# A nanobody against glutaredoxin 3

The target is glutaredoxin 3 from Planctomycetia: MSDHQVTIYTRAHCHLCDEAKELLERYGLQLALVDIDADAQLRQRYTTCVPVVIIDGKERFRGRVNEILLRRLLTSSQTPAE

The starting binder is this nanobody: QVQLVESGGGLVQPGGSLRLSCAASRSLSDFLVMGWYRQAPGKERESVASHYSGGSTYYADSVKGRFTISRDNAKNTVYLQMNSLKPEDTAVYYCTTLLRSSTRWSWGQGTQVTVSS

Computed backbone of the complex, before any changes:
């Protein structure tokens, strides 16, 4: 099922962020967005690496989301919802 | 660990107002962001409003100018003031937060808001 917790660290005017968001949404994932520019520590940590995609508490992608790896993660997911 | 308890939902006529409350089990200073999401039947869950610890706020375009998120640190509570309500605002509203120390969001149980004549 598509009951994953997905978080994207993102920012405005970020083409890669928009692409990642659109790709993840095509797979039916519901996204929680975190704007890194709203917090100084987040900006310091992530300015050069957005988007950062966290799935079920684990960082899975930075920059471009690899669709093949995403599909494998979602189809092999006997991961308990947590 | 965080527990979030929403209240303030109900039935209201179009043009009416409601104020949702979300009481947290710990200091709001522990959170990076608190916010409200909503999910209408048959639709995906969407962000409505968020309040970052640094003071920045976010609103979905569909609610800008009508909804206001605020917080009361002494009460560990976040509010969503919803004015000029429309039938399309009908949904279950969820309070959610991300701790500064966590990569997992905590969610409340949700409160129903129904806008109907």

Each chain is numbered sequentially, without an antibody numbering scheme. The site spans target strand residues T7, Y9, A32 to D35 and I54, helical residues A38, Q41, L42 and R45, and loop residues Q5, Q30, L31, D39, D56 and G57. The binder begins with CDR1 and CDR2 around target A38, its framework against target Q30 and A32, and CDR3 reaching from target D39 to Q5.

All structures and outcomes here are computed, and real binding may differ. Each variant is made from the parent, the best design so far, and its replacements are carried forward only if it improves on that parent.

1. Between the parent and the T103V/R104Q variant, the better predicted binder is the parent. In CDR3, T103 and R104 hydrogen-bond to the backbone of target G57 and D56, respectively. Valine lacks threonine's hydroxyl, and glutamine is shorter than arginine, so both bonds may be at risk, but the variant has no reliable pose to inspect.

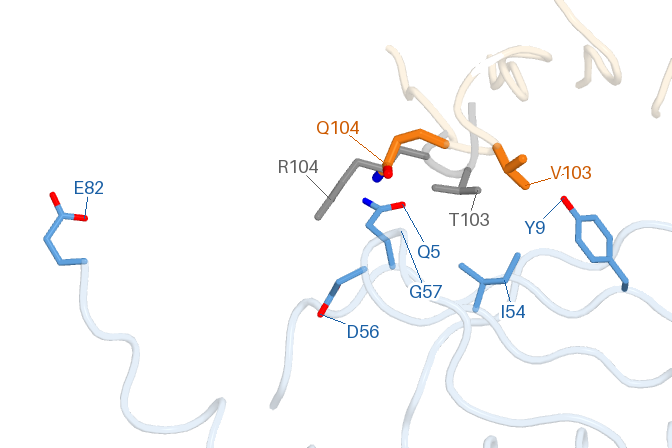
Binder T103V and R104Q near target D56 and G57, with old side chains in gray, new ones in orange and target residues in blue. The close-ups each come from a single predicted structure, whose polar contacts are dashed; the text follows the consensus of the predictions, so the two can differ.

2. The Y52S/S56F variant shows greatly reduced binding in the model. In CDR2, Y52 hydrogen-bonds to the backbone of target D35 and lies against D35 and A38, while S56 also touches A38. Serine probably cannot span the tyrosine's reach, and phenylalanine may crowd its neighbor. No convincing complex emerges to separate these effects.

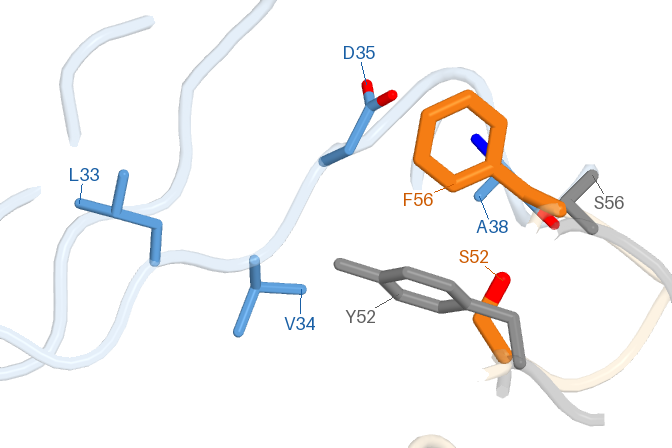
Y52S and S56F, overlaid on the parent's pose, near target D35 and A38.

3. For the R100G/R104L variant, predicted affinity falls. Glycine cannot make the salt bridge from binder R100 to target D39, and leucine has no polar group to bond to the backbone of target D56. Either loss could contribute, though the new arrangement is uncertain.

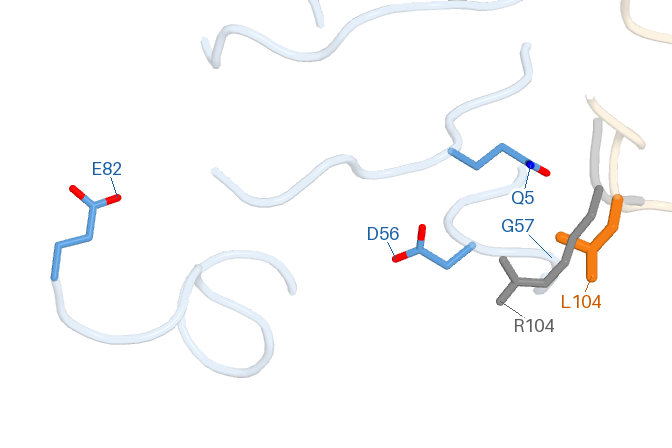
R104L near target Q5, D56 and G57.

4. The expected consequence of R104E with W105F is a loss of binding. Binder W105 rests on target T7, A32 and V34 and hydrogen-bonds to T7. Phenylalanine keeps a ring but has no side-chain donor, while glutamate puts negative charge where arginine met target D56. Repulsion is plausible, although the model settles on no pose.

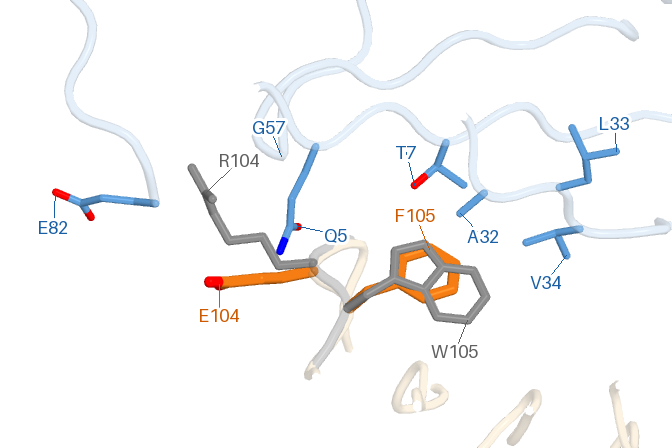
R104E and W105F, overlaid on the parent's pose, near target Q5, T7, A32 and V34.

5. The Y52E/R100K/T103V variant is predicted to bind much less tightly than the parent. Glutamate exchanges the ring at binder position 52 for an acid beside target D35. Lysine preserves the charge facing target D39, but valine removes the hydroxyl near G57. With three replacements and no dependable structure, the cause remains open.

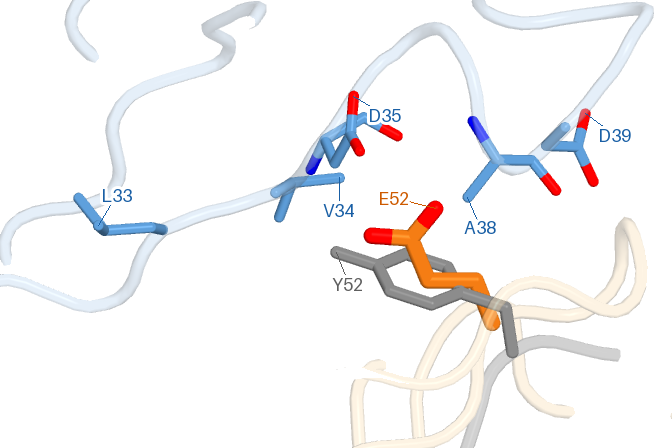
Y52E, overlaid on the parent's pose, near target D35, A38 and D39.

6. Computed affinity following Y52K and R100K turns out far lower, again without a clear pose. A positive charge might seem suited to target D35, but it serves no better here than the acid did. Both variants share R100K, yet the pattern at binder position 52 suggests that the ring and its backbone bond matter more than charge.

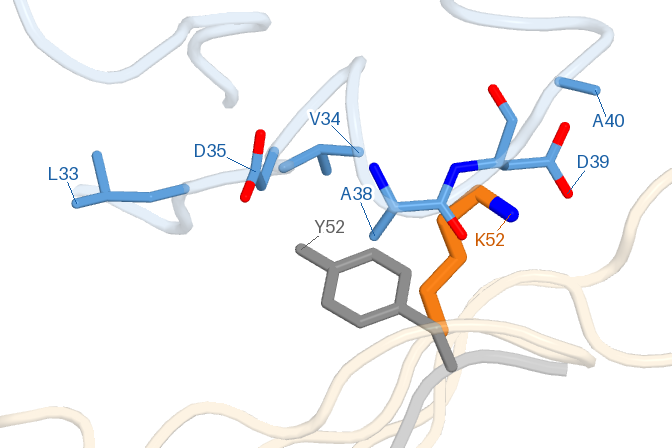
Y52K, overlaid on the parent's pose, near target D35, A38 and D39.

7. Between the parent and the R104Q/W105F variant, the better predicted binder is the variant. Binder Q104 leaves target D56 and G57 to hydrogen-bond with Q5. F105 gives up the bond to target T7 but keeps the backbone bond to Q5 and the packing on T7, A32 and V34. Binder T103 moves from target G57 to Y9 and bonds through its backbone to T7, and framework Y37 gains a bond to the backbone of target L33. Variant 4 differs only in having glutamate at 104, so the neutral amide appears to suit this spot better than the acid. This variant becomes the parent.

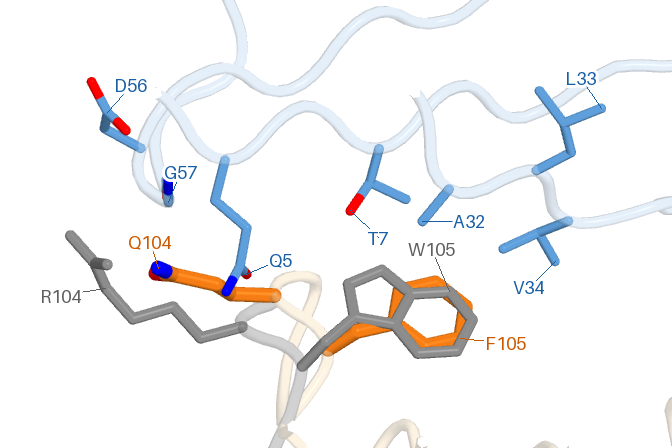
R104Q and W105F near target Q5, T7, A32 and V34.

8. The G54S/T103V variant shows sharply reduced binding in the model. Binder G54, in CDR2, has no steady target contact, while T103 lies on target Y9 and I54. Both replacements are small, and with no trustworthy pose the contacts do not explain so large a drop.

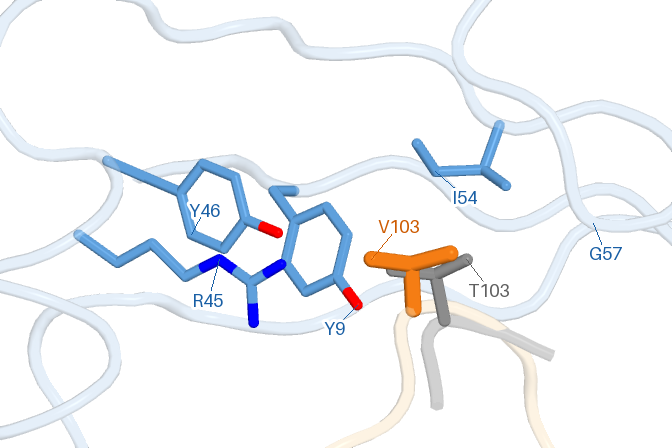
T103V near target Y9, I54 and G57.

9. For the S53N/T103Y variant, predicted affinity falls steeply. Binder S53 only grazes target D39, whereas T103 sits against target Y9 and I54 with its backbone bonded to T7. A tyrosine may be too bulky there, but the complex is poorly defined and the asparagine could also contribute.

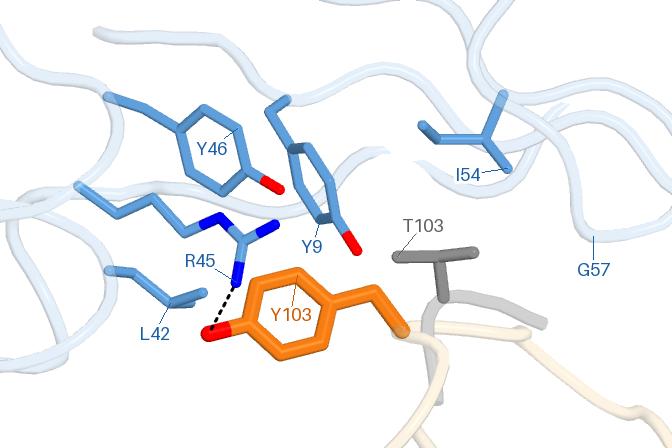
T103Y near target Y9, I54 and G57.

10. The expected consequence of L28D with T103V is a gain in binding. Binder V103 keeps the backbone bond to target T7 and packs on I54 and G57 in place of Y9 and I54, while binder R100 gains contact with target Q41. Valine's nonpolar branches plausibly suit the isoleucine. Position 28, in CDR1, makes no steady contact before or after, so any effect is presumably indirect. Since T103V also appears in losing variants, the credit belongs to the pair, and both are kept.

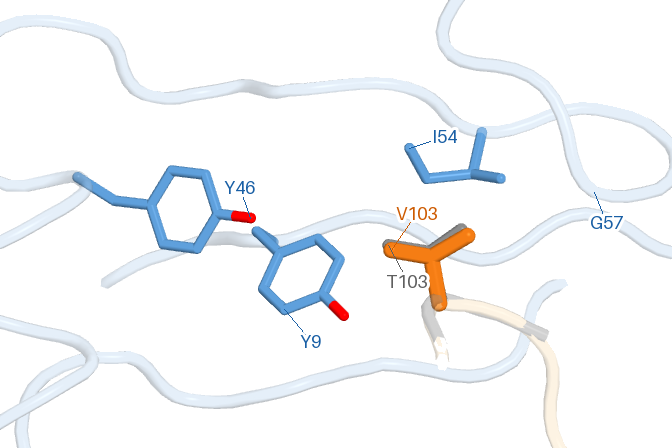
T103V near target Y9, I54 and G57.

11. The Y52H/S56G variant is predicted to bind far less tightly than the parent, and its placement is unresolved. Histidine is aromatic but shorter than tyrosine, so it may not reach the backbone of target D35. Glycine meanwhile removes the side chain that touches target A38.

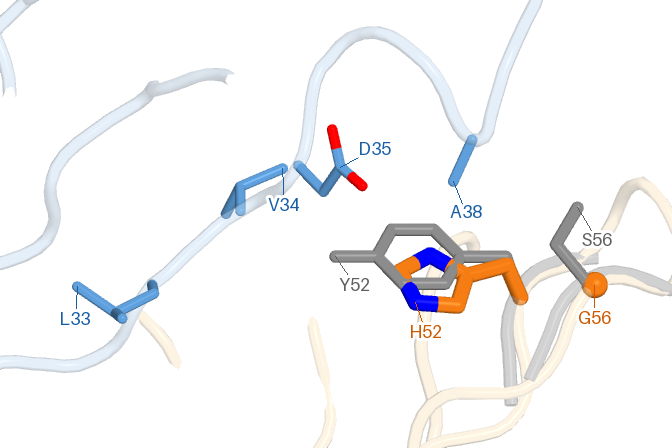
Y52H and S56G, overlaid on the parent's pose, near target D35 and A38.

12. Computed affinity following R100S and Q104A turns out about the same. Binder S100 loses the salt bridge to target D39 and the bond to Q41, but its backbone bonds to target R45. A104 gives up bonds to target Q5 and G57 and only brushes the surface. Elsewhere binder D30 and L32 pick up target Q41, which may compensate. Neither long side chain seems indispensable in this setting, but the parent stays.

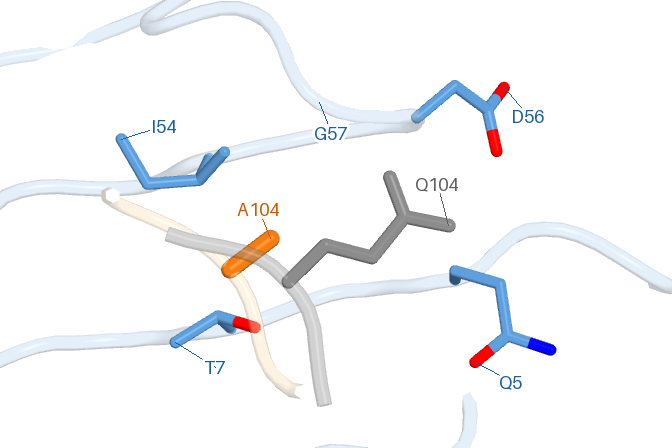
Q104A near target Q5, T7, I54 and G57.

13. Between the parent and the L32Y/G54S/S56T variant, the better predicted binder is the variant. In CDR1, Y32 keeps the leucine's packing on target D39 and L42 and adds a hydrogen bond to target R45. Binder S54 bonds to the backbone of target A38, and T56 stays against that residue. Binder Y58 now bonds to target D35 and L98 meets target Y9, although V103 loses its contacts with T7 and G57. The added polar contacts around the helix probably help, but no replacement is isolated, and G54S also appears in the unsuccessful variant 8. All three pass into the new parent.

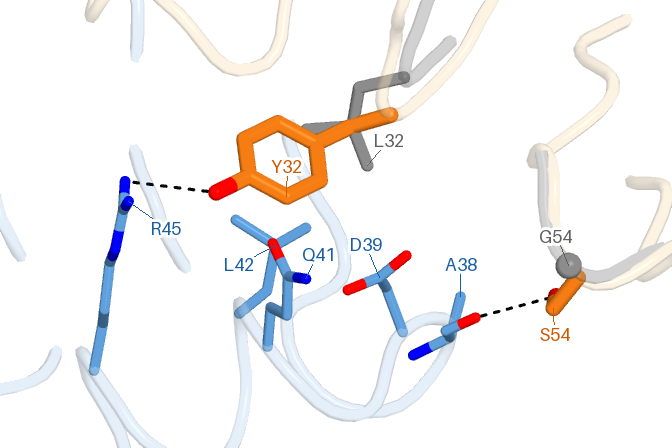
L32Y and G54S near target A38, D39, L42 and R45.

14. The Y52I/L98Y variant shows greatly reduced binding in the model, which cannot place it with confidence. Isoleucine offers nonpolar bulk but no hydroxyl for the backbone of target D35. In CDR3, L98 fits against target Y9 and V34, where a tyrosine may lack room.

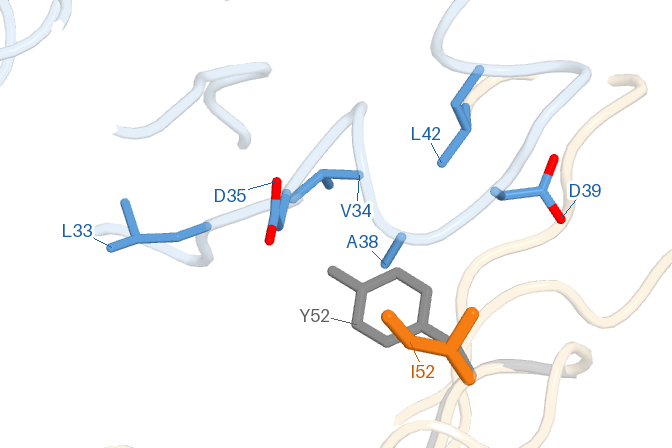
Y52I, overlaid on the parent's pose, near target D35, A38 and L42.

15. For the Y32D/Q104G variant, predicted affinity falls sharply. Binder D32 loses the packing on target L42 and the bond to target R45, and it brings a negative charge close to target D39. G104 abandons the packing on target Q5 and the bond to G57. A few new contacts elsewhere do not make up for this. Because variant 12 tolerates a small residue at 104, the aspartate is the likelier cause.

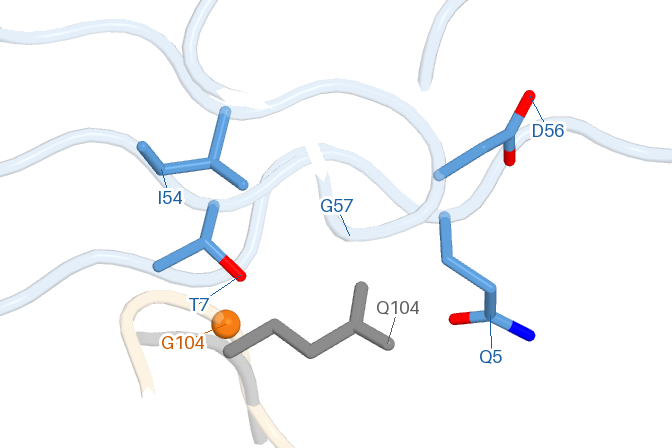
Q104G near target Q5, T7, I54 and G57.

16. The expected consequence of Y52R, Y58F and L98E together is a large loss of binding. The first two remove both tyrosine hydroxyls that bond to target D35. The third puts a charge where leucine lies on target Y9 and V34, and burying it would be costly. No firm pose shows which matters most.

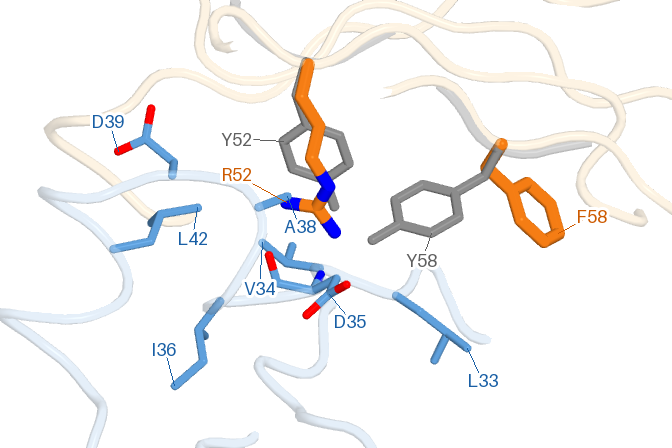
Y52R and Y58F, overlaid on the parent's pose, near target D35, A38 and D39.

17. The D28L/Y32A/S54G variant is predicted to bind less tightly than the parent. Binder A32 still touches target L42 but no longer reaches D39 or R45, and G54 loses the bond to the backbone of target A38. Position 28 remains out of steady contact. New bonds from binder S53 to target D39 and from Q104 to target Q5 apparently fall short of replacing this hold on the helix.

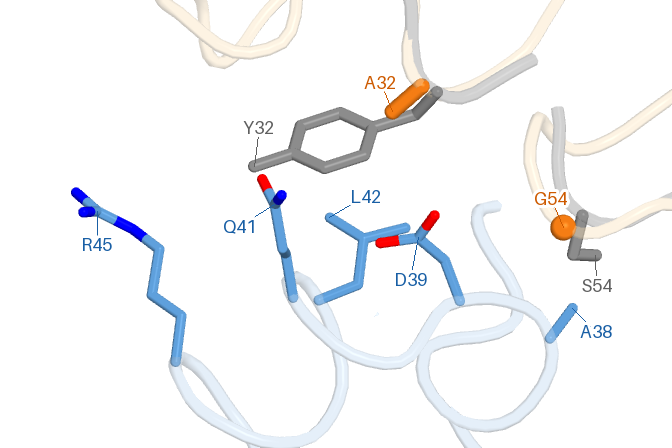
Y32A and S54G near target A38, D39, L42 and R45.

18. Computed affinity following T56S, V103T and Q104R turns out far lower. These starting residues bring back the bonds from binder 103 and 104 to the backbone of target G57 and D56. However, position 103 loses its backbone bond to target Y9 and its packing on I54, and S56 scarcely reaches target A38. Binder Y58 also leaves target D35, and L98 leaves V34. The old loop contacts seem a poor exchange for those on the strands.

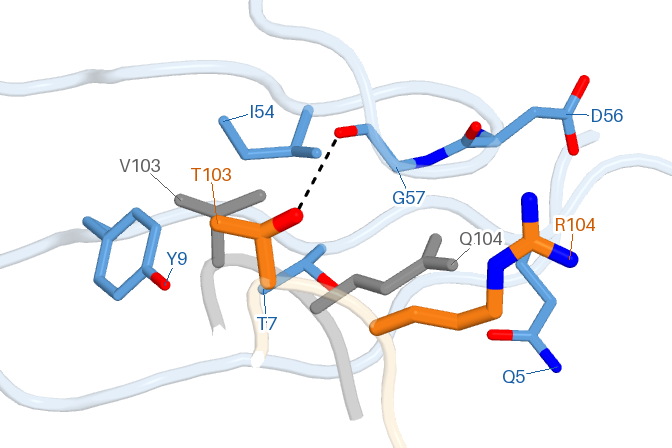
V103T and Q104R near target Y9, I54, D56 and G57.

19. Between the parent and the S53K/L98N/V103G variant, the better predicted binder is the parent, by a wide margin. Lysine could in principle pair with target D39. Asparagine and glycine, however, strip away nonpolar side chains that cover target Y9, V34 and I54. That loss may dominate, though the variant's pose is uncertain.

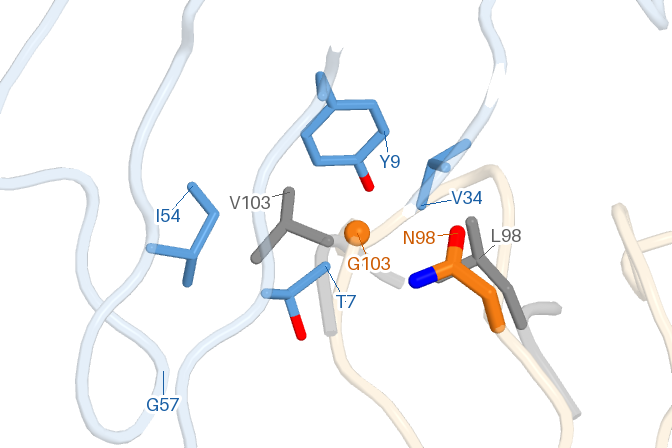
L98N and V103G, overlaid on the parent's pose, near target Y9, V34 and I54.

The best design overall is variant 13, which carries L28D, L32Y, G54S, S56T, T103V, R104Q and W105F. Its interface is modelled with confidence, and it is predicted to bind far better than the starting nanobody.

Its sequence is: QVQLVESGGGLVQPGGSLRLSCAASRSDSDFYVMGWYRQAPGKERESVASHYSSGTTYYADSVKGRFTISRDNAKNTVYLQMNSLKPEDTAVYYCTTLLRSSVQFSWGQGTQVTVSS

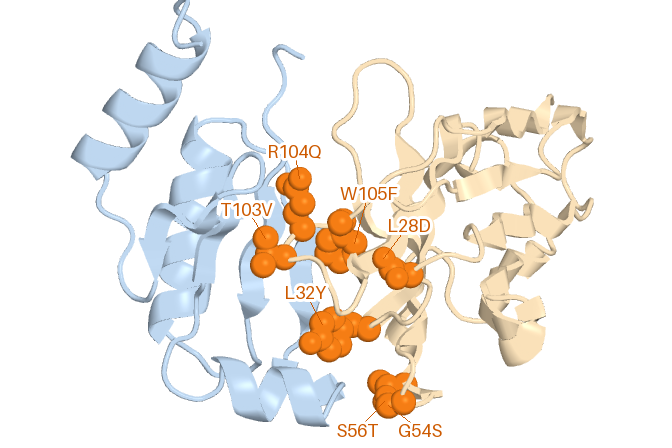
The whole final complex, with the target in pale blue, the binder in pale orange and side chains that differ from the start as orange spheres.

Against this target, the predictions favor nonpolar side chains on the strands: binder L98 on target Y9 and V34, V103 on I54, and F105 on T7 and A32 to V34. Backbone bonds from binder 103 and 105 to target Y9 and Q5 accompany this packing. Neutral glutamine suits position 104, and framework Y37 and R45 hold the stretch from target Q30 to L33.

Around the helix, they favor uncharged side chains that pack or hydrogen-bond: binder Y52 and Y58 at target D35, S54 and T56 at A38, and Y32 across D39, L42 and R45. Binder R100 pairs with target D39, although one variant does as well without it.

The predictions argue most consistently against replacing binder Y52, since every variant that does so fares far worse. They also disfavor acids at binder 32 and 104, polar or bulky residues at 98, and tyrosine or glycine at 103. Every variant combines replacements, so these preferences are inferences and may depend on the surrounding sequence.